Student: The target is a ProQ/FINO family protein from Arsenophonus: LESPKPLKVGIGKDIRKMIAEKGLDIPNSQISTGLMAYTQTEAYQKSLVEFSSRFNLDGLVDGEVTDKQRERAKKKLDELQASK

The starting nanobody, numbered sequentially, is: DVQLVESGGGSVQAGGSLRLSCAASGKTISDFTMGWFRQAPGKEREGVAAGYSGSGSTYYADSVKGRFTVSLDNAENTVYLQMNSLKPEDTALYYCAALPFPLLLGDAEPLYAYWGQGTQVTVSS

Co-folded model of the target and the binder:
């Protein structure tokens, strides 16, 4: 899979709602842990630098990456790359 | 509440083909994004392909585009990975996994909630 795109702020709530609507028994903590792991990857941090928009579960634009958020992602990327 | 069982792995010579199957039970695959992942010895697990039957959308890693095809059969509740033109570097333990929402973004591996036990694919030169 090629690369991620920035996720809508608050997408965890949308994910939990969809899971409840589908009658699935997935703990909220598993969703939170999975989102934390996913959003801290180098690939995801690169997407925050590269894109101005955020995307919801339907793949539609829903929010934006602010300049402050982009600068934070740039610092994170520098740290990840410096450690090898 | 979802069980995934892979099958179809085996040994094949370079240039050959294999078709992996992933039988799902407990819930219908139409509610999930179904992904295939692989892990070669000494390497990190990587995403290979994914599909969501609701939209028909698919994703492929660059290393397998044009050679691998993911397909979903809602009637059999099974997802397939057709692997053609196999190379020694495709040797790996292949896993089926399920993501409980329609998200085909890039490297979404950490969000996959359900995993099979894996099926070995070995490609000899």
């Amino acid at each position: 899979l090629e690369s991620p795109k920035p996720l809508k702020v608050g997408i965890g709530k949308d994910i939990r709602k969809m899971i409840a609507e589908k009658g699935l028994d997935i703990p909220n903590s598993q969703i939170s842990t999975g989102l934390m792991a996913y959003t801290q990857t180098e690939a995801y941090q690169k997407s925050l630098v590269e894109f101005s928009s955020r995307f919801n579960l339907d793949g539609l634009v829903d929010g934006e990456v602010t300049d402050k958020q982009r600068e934070r992602a740039k610092k994170k990327l520098d740290e990840l790359q410096a450690s090898k | 509440d979802v069980q995934l069982v892979e099958s179809g792995g085996g040994s094949v010579q370079a240039g050959g083909s294999l078709r992996l199957s992933c039988a799902a039970s407990g819930k219908t695959i139409s509610d999930f994004t179904m992904g295939w992942f692989r892990q070669a010895p000494g390497k990190e697990r990587e995403g290979v392909a994914a599909g969501y039957s609701g939209s028909g959308s698919t994703y492929y890693a660059d290393s397998v585009k044009g050679r691998f095809t993911v397909s979903l059969d809602n009637a059999e509740n099974t997802v397939y990975l057709q692997m053609n033109s196999l190379k020694p570097e495709d040797t790996a333990l292949y896993y089926c996994a399920a993501l409980p929402f329609p998200l085909l973004l890039g490297d979404a591996e950490p969000l996959y909630a359900y995993w099979g036990q894996g099926t070995q694919v070995t490609v000899s030169s």

Tutor: Every structure and binding outcome here is computed, and none comes from a measurement.

Student: What does F32Y+G106L+E109P+P110A do? Binder F32 in CDR1 rests on target L24. In CDR3, G106 grazes target L1 through P4, E109 has no lasting contact, and P110 lies against target A37 and Y38.

Tutor: Predicted affinity is lower, and the variant has no reliable pose. With these mutations made together, none can be singled out.

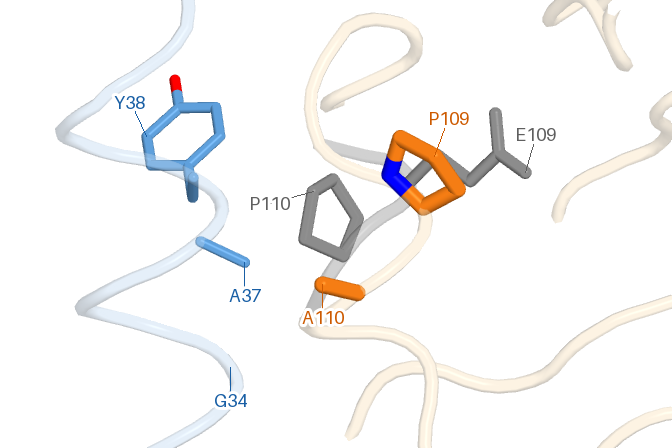
P110A and E109P laid onto the parent's pose near G34, A37 and Y38, with old side chains gray, new ones orange and target residues blue. Here and below, any dashes link polar atoms that lie close in one sampled model; the text counts only contacts that most of the models share.

Student: Binder D31, in CDR1, forms a salt bridge with target K22. What about D31N?

Tutor: It lowers predicted affinity and leaves the binding mode uncertain. Asparagine has a similar shape but no charge, so this parent may depend on the salt bridge.

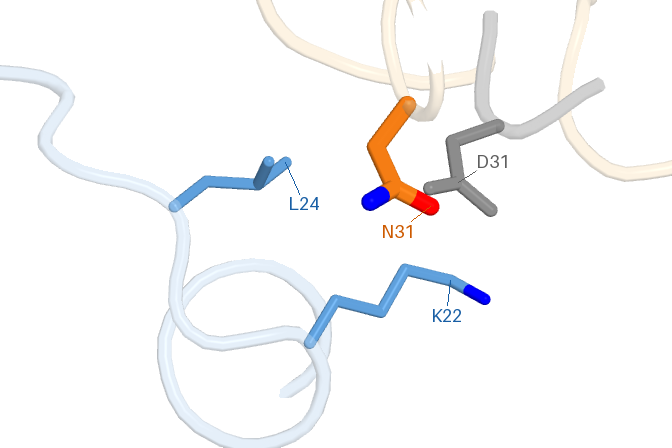
D31N beside target K22 and L24.

Student: And G106R, where the glycine only brushes the target's N-terminal stretch, L1 through P4?

Tutor: Predicted affinity falls, with no dependable placement on the target. Arginine could in principle pair with target E2, but its bulk may not fit this part of the loop.

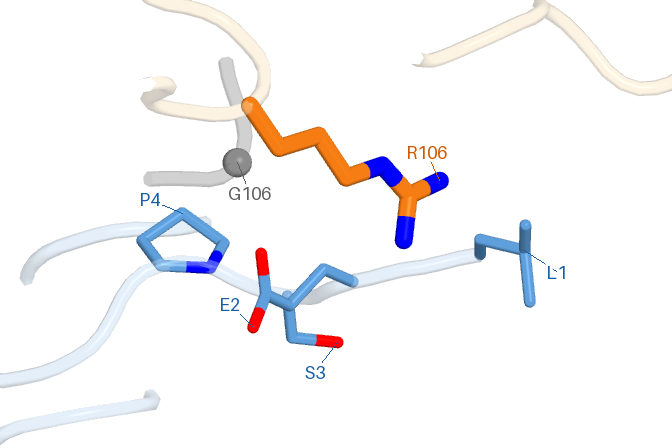
G106R near target L1, E2, S3 and P4.

Student: How does G106N fare, at that same lightly touching glycine?

Tutor: Again predicted affinity is lower and the pose unresolved. Since a smaller, neutral side chain also loses, the loop may need glycine's backbone freedom, or have little room here.

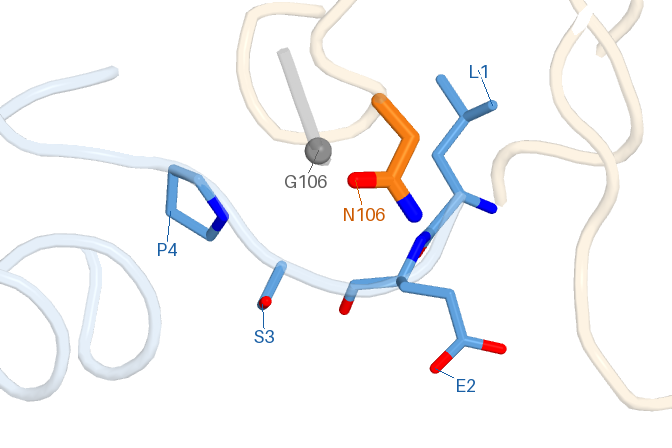
G106N laid onto the parent's pose, by target L1, E2, S3 and P4.

Student: Binder F101, in CDR3, sits against target I15 and L57. What happens with F101Y?

Tutor: The tyrosine variant has lower predicted affinity and no trustworthy pose. The added hydroxyl probably brings unwelcome length and polarity to a hydrophobic patch.

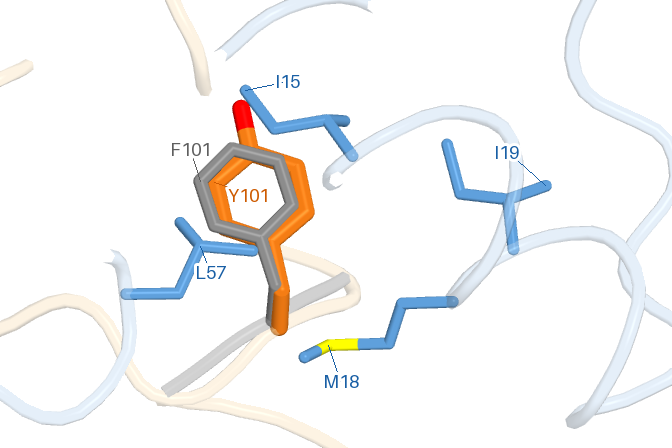
F101Y among target I15, M18, I19 and L57.

Student: Binder Y114, at the end of CDR3, leans on target I26. What about Y114G?

Tutor: Predicted affinity is far lower, and no clear pose emerges. Glycine offers nothing to cover I26 and may also loosen the base of the loop.

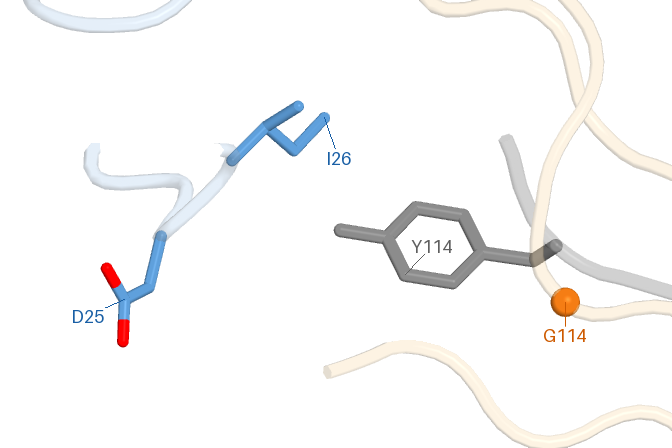
Y114G laid onto the parent's pose, next to target D25 and I26.

Student: What comes of P102G? That CDR3 proline contacts target M18.

Tutor: Predicted affinity is essentially unchanged, so the parent stays. G102 has no consistent contact, and binder P100 and L105 lose target I19 and K5, respectively. However, binder L103 picks up target L57, which may compensate.

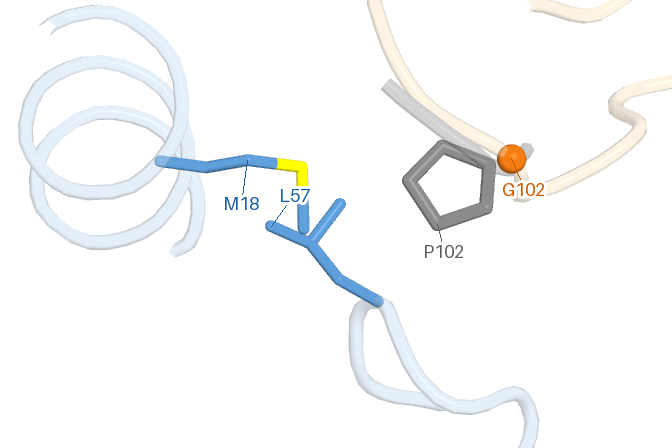
P102G with target M18 and L57.

Student: Binder A113, in CDR3, only just reaches target I26 and Q30. What does A113F do?

Tutor: It gives higher predicted affinity and becomes the parent. F113 settles against target I26, Q30 and I31, while binder L105 trades target K5 for Y38. The ring likely fills a largely hydrophobic space that alanine leaves open.

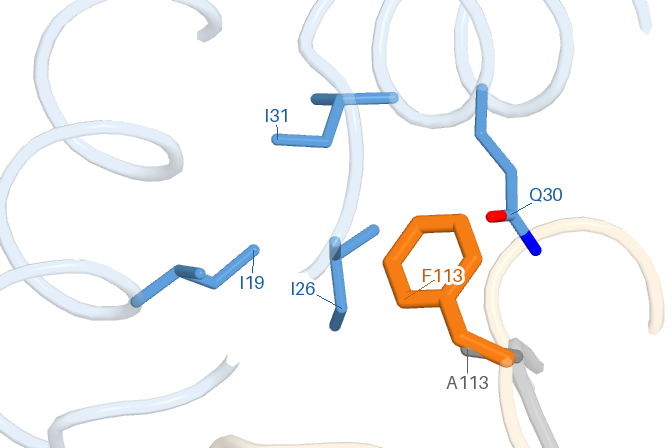
A113F among target I19, I26, Q30 and I31.

Student: In this parent, binder D31 only skims target K22. How about D31Y?

Tutor: Predicted affinity drops sharply, and the pose becomes unreliable. The aspartate's contact is already faint, so the ring's bulk may matter more than the lost charge.

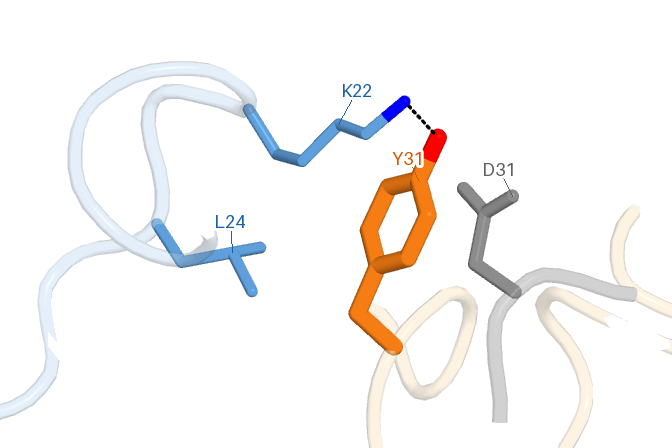
D31Y beside target K22 and L24.

Student: And F113S, replacing the ring that lies on target I26, Q30 and I31?

Tutor: That leaves predicted affinity far lower, without a settled pose. Small, polar serine cannot cover the isoleucines, which supports the idea that this site rewards hydrophobic bulk.

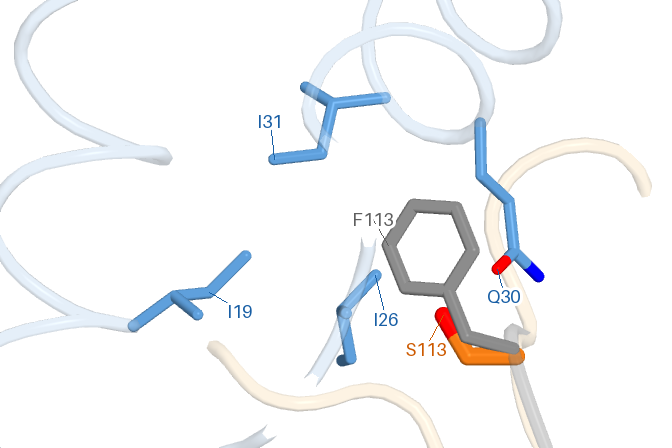
F113S among target I19, I26, Q30 and I31.

Student: Binder P110 now sits on target G34, A37 and Y38. What about P110W?

Tutor: Tryptophan brings a large fall in predicted affinity, and the complex cannot be modelled with confidence. Proline lies close against the target helix, where such a broad, rigid ring probably has no room.

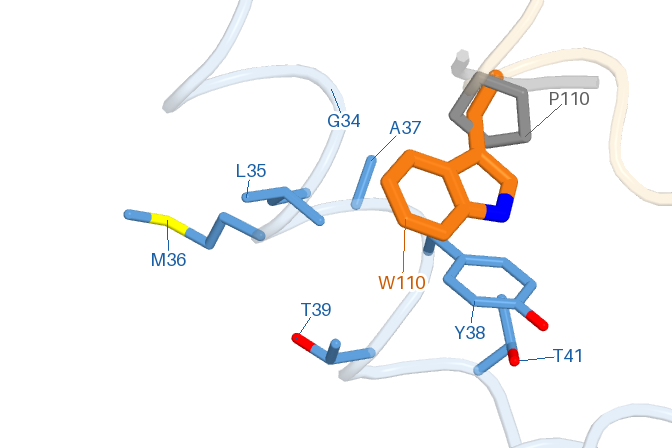
P110W laid onto the parent's pose, along target G34 to T39 and T41.

Student: What about D31S+Y59Q+L104E+D107H? Binder D31 skims target K22, and Y59 in CDR2 grazes target L1 and E2. In CDR3, L104 has no regular partner, and D107 lightly touches target E2 and Y38.

Tutor: Predicted affinity is far higher, and this becomes the parent. H107 nestles against target L1, E2, P4 and Y38, hydrogen bonding to Y38 and the backbone of E2. Q59 contacts target E2, S31 makes a backbone hydrogen bond with target K22, and binder F101 adds target I19. E104 still has no regular partner. Histidine plausibly helps by bridging the target's N-terminus and helix while removing a negative charge near E2, but this variant cannot divide the credit.

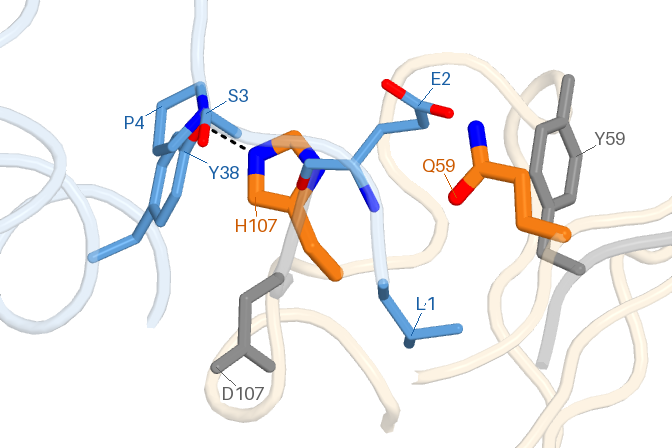
D107H and Y59Q with target L1, E2, S3, P4 and Y38.

Student: Binder Y114 still rests on target I26. What does Y114L do?

Tutor: Predicted affinity is much lower, although leucine keeps that contact. Binder K27 adds packing on target G23 and binder Q59 bonds to the backbone of target E2, but binder D1 comes close to the similarly charged target D25. That repulsion or the missing ring may contribute, though the contacts don't clearly explain so large a loss.

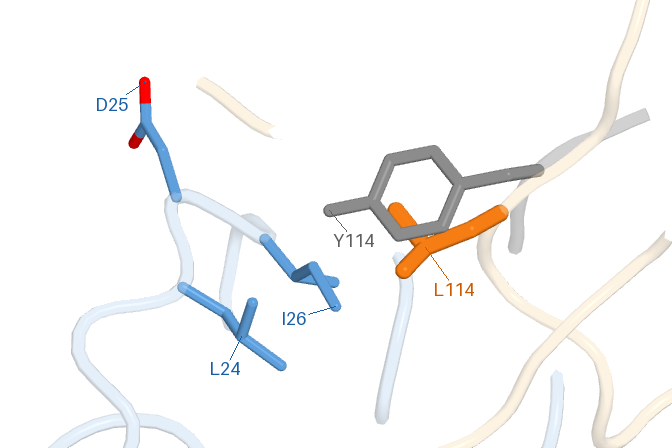
Y114L next to target L24, D25 and I26.

Student: How does K27Y+P102N+H107Q+L111Y fare? Binder K27 in CDR1 lies on target L24, P102 grazes target L57, and L111 in CDR3 covers target G34 and L35. H107 has its packing and hydrogen bonds around the target's N-terminus and Y38.

Tutor: The result is far lower predicted affinity, with no credible pose. Losing the histidine or crowding the helix with Y111 could each hurt, but their effects are not separated.

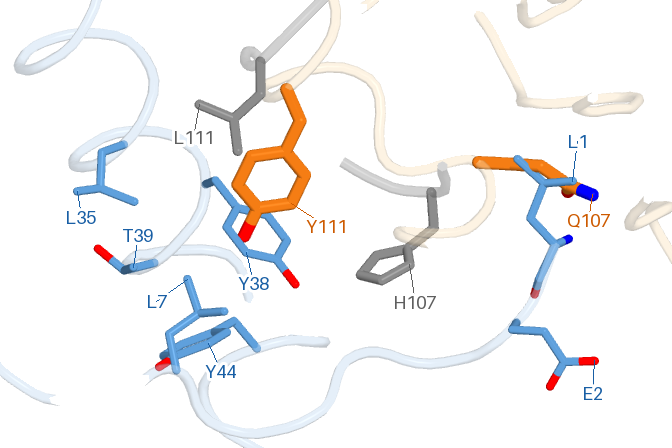
H107Q and L111Y laid onto the parent's pose, near target L1, E2, L35 and Y38.

Student: Binder F101 now touches target I15, M18 and I19. What about F101L?

Tutor: Predicted affinity rises, making this the parent. L101 keeps only target I15, and binder H107 stops packing on target E2. However, binder Q59 gains hydrogen bonds to E2's side chain and backbone, and framework Y60 bonds backbone to backbone with target L1. A smaller hydrophobic residue may let the binder seat better, which also fits the loss with tyrosine.

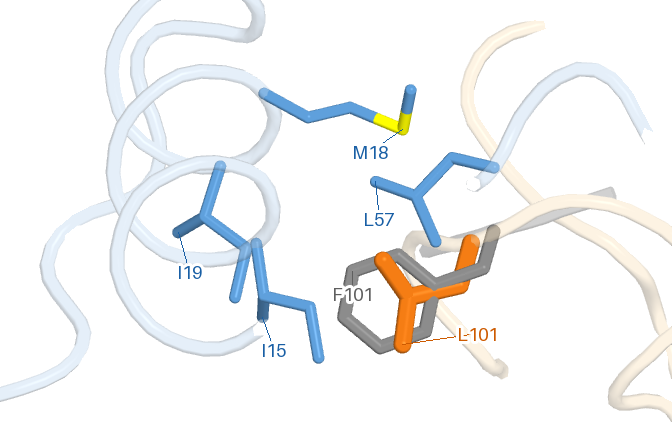
F101L among target I15, M18, I19 and L57.

Student: And K27V+L111H+F113W+Y114F? Binder K27 touches target L24 and bonds to the backbone of target G23. L111 covers target G34, L35 and Y38, F113 covers target I26, Q30 and I31, and Y114 rests on target I26.

Tutor: Predicted affinity is far lower, and the pose shifts. V27 merely brushes target L24 and I26, and H111 moves to target T41. W113 lies on target I31, G34 and L35, bonding to G34's backbone, while F114 touches target I26 and Q30. Binder V2, L99 and L101 gain target I26, Y38 and L7, respectively, but binder D1, S31 and Y60 lose their hydrogen bonds to the target. The new packing apparently cannot replace the old arrangement, though no single mutation can be blamed.

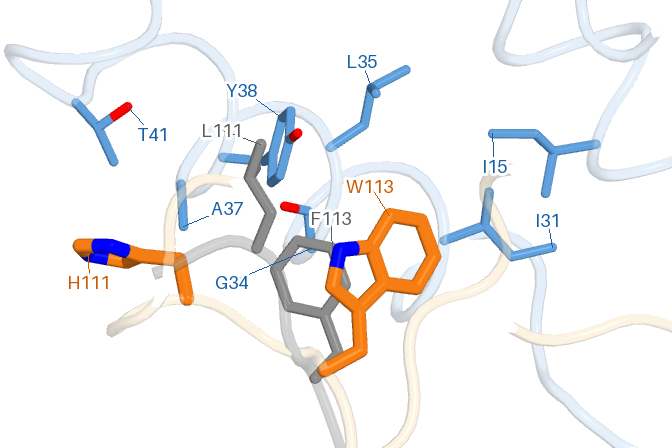
F113W and L111H near target I31, G34, L35, Y38 and T41, with the parent laid onto the new pose.

Student: What about P100T+L101M+A108V+L111G, all in CDR3? P100 contacts target I19 and L24, L101 target I15, A108 target Y38, and L111 target G34, L35 and Y38.

Tutor: Together they send predicted affinity far lower and leave the pose undefined. Stripping away the L111 side chain is a plausible cause, but several hydrophobic contacts change at once.

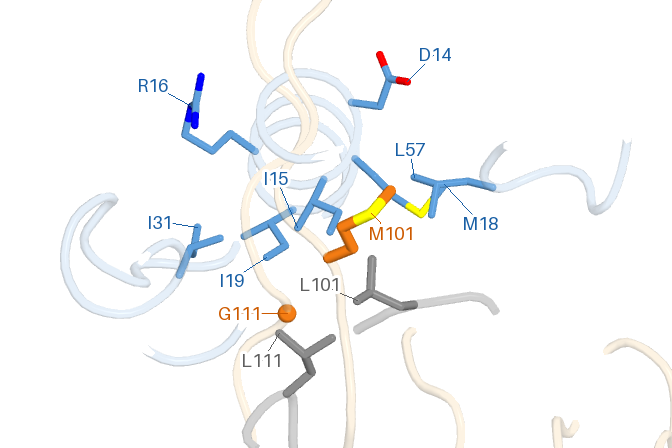
L101M and L111G laid onto the parent's pose, near target I15, M18, I19, I31 and L57.

Student: Binder H107 presses on target L1, P4 and Y38, with hydrogen bonds to Y38 and the backbone of E2. What does H107S do?

Tutor: Predicted affinity is far lower. S107 only grazes target L1, and binder Y60 loses its backbone bond to that residue. Serine is probably too short to span the gap, and this lone mutation shows how much the modelled interface relies on histidine.

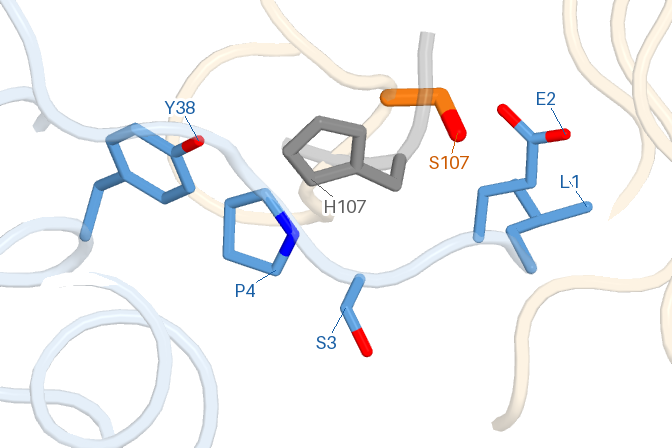
H107S with target L1, E2, S3, P4 and Y38.

Student: And P110E, where the proline lies on target G34, A37 and Y38?

Tutor: Predicted affinity stays about the same, and the parent is kept. E110 retains target A37 and Y38 but not G34. Unlike tryptophan, slender glutamate can probably lay its carbon chain along the helix and turn its tip toward solvent.

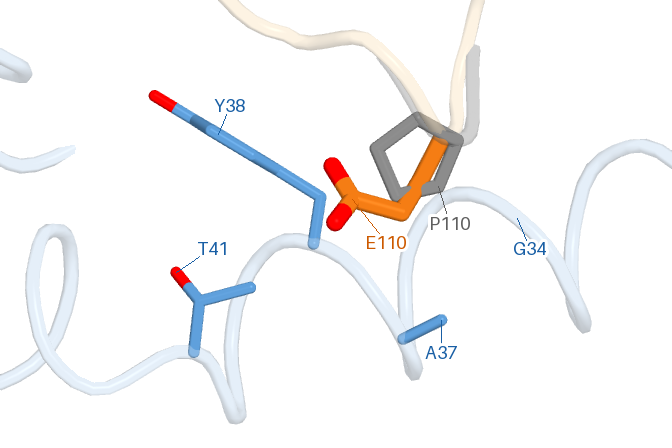
P110E along target G34, A37, Y38 and T41.

Student: Which design comes out best overall?

Tutor: The one carrying D31S+Y59Q+F101L+L104E+D107H+A113F. Its predicted affinity is far higher than the start's, and its interface is modelled with confidence.

Its sequence is: DVQLVESGGGSVQAGGSLRLSCAASGKTISSFTMGWFRQAPGKEREGVAAGYSGSGSTQYADSVKGRFTVSLDNAENTVYLQMNSLKPEDTALYYCAALPLPLELGHAEPLYFYWGQGTQVTVSS

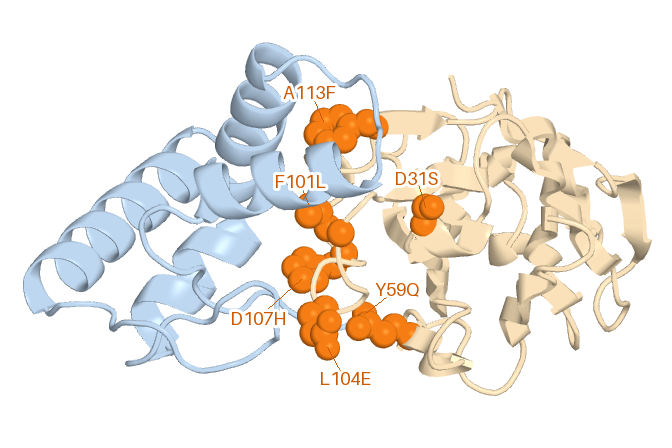
The whole final complex, with the target pale blue, the binder pale orange and side chains that differ from the start as orange spheres.

Student: So what does this target want from a binder?

Tutor: The predictions favor a CDR3 that covers its hydrophobic surface with well-sized side chains. Binder 113 wants a ring such as phenylalanine over target I26, Q30 and I31, with tyrosine at 114 also on I26. At binder 101, leucine on target I15 beats phenylalanine, which beats tyrosine. Histidine at binder 107 ties the target's N-terminus to Y38, supported by binder Q59 and Y60, although that terminus could differ if this sequence is part of a longer protein.

Binder P100 and L111 add hydrophobic packing, while K27, S31 and F32 hold the edge around target K22 to L24, but their individual worth is untested. Binder 102 tolerates glycine and 110 tolerates glutamate. The predictions argue against large rings at binder 31 and 110, arginine or asparagine in place of G106, and shrinking the side chains at 107, 113 or 114.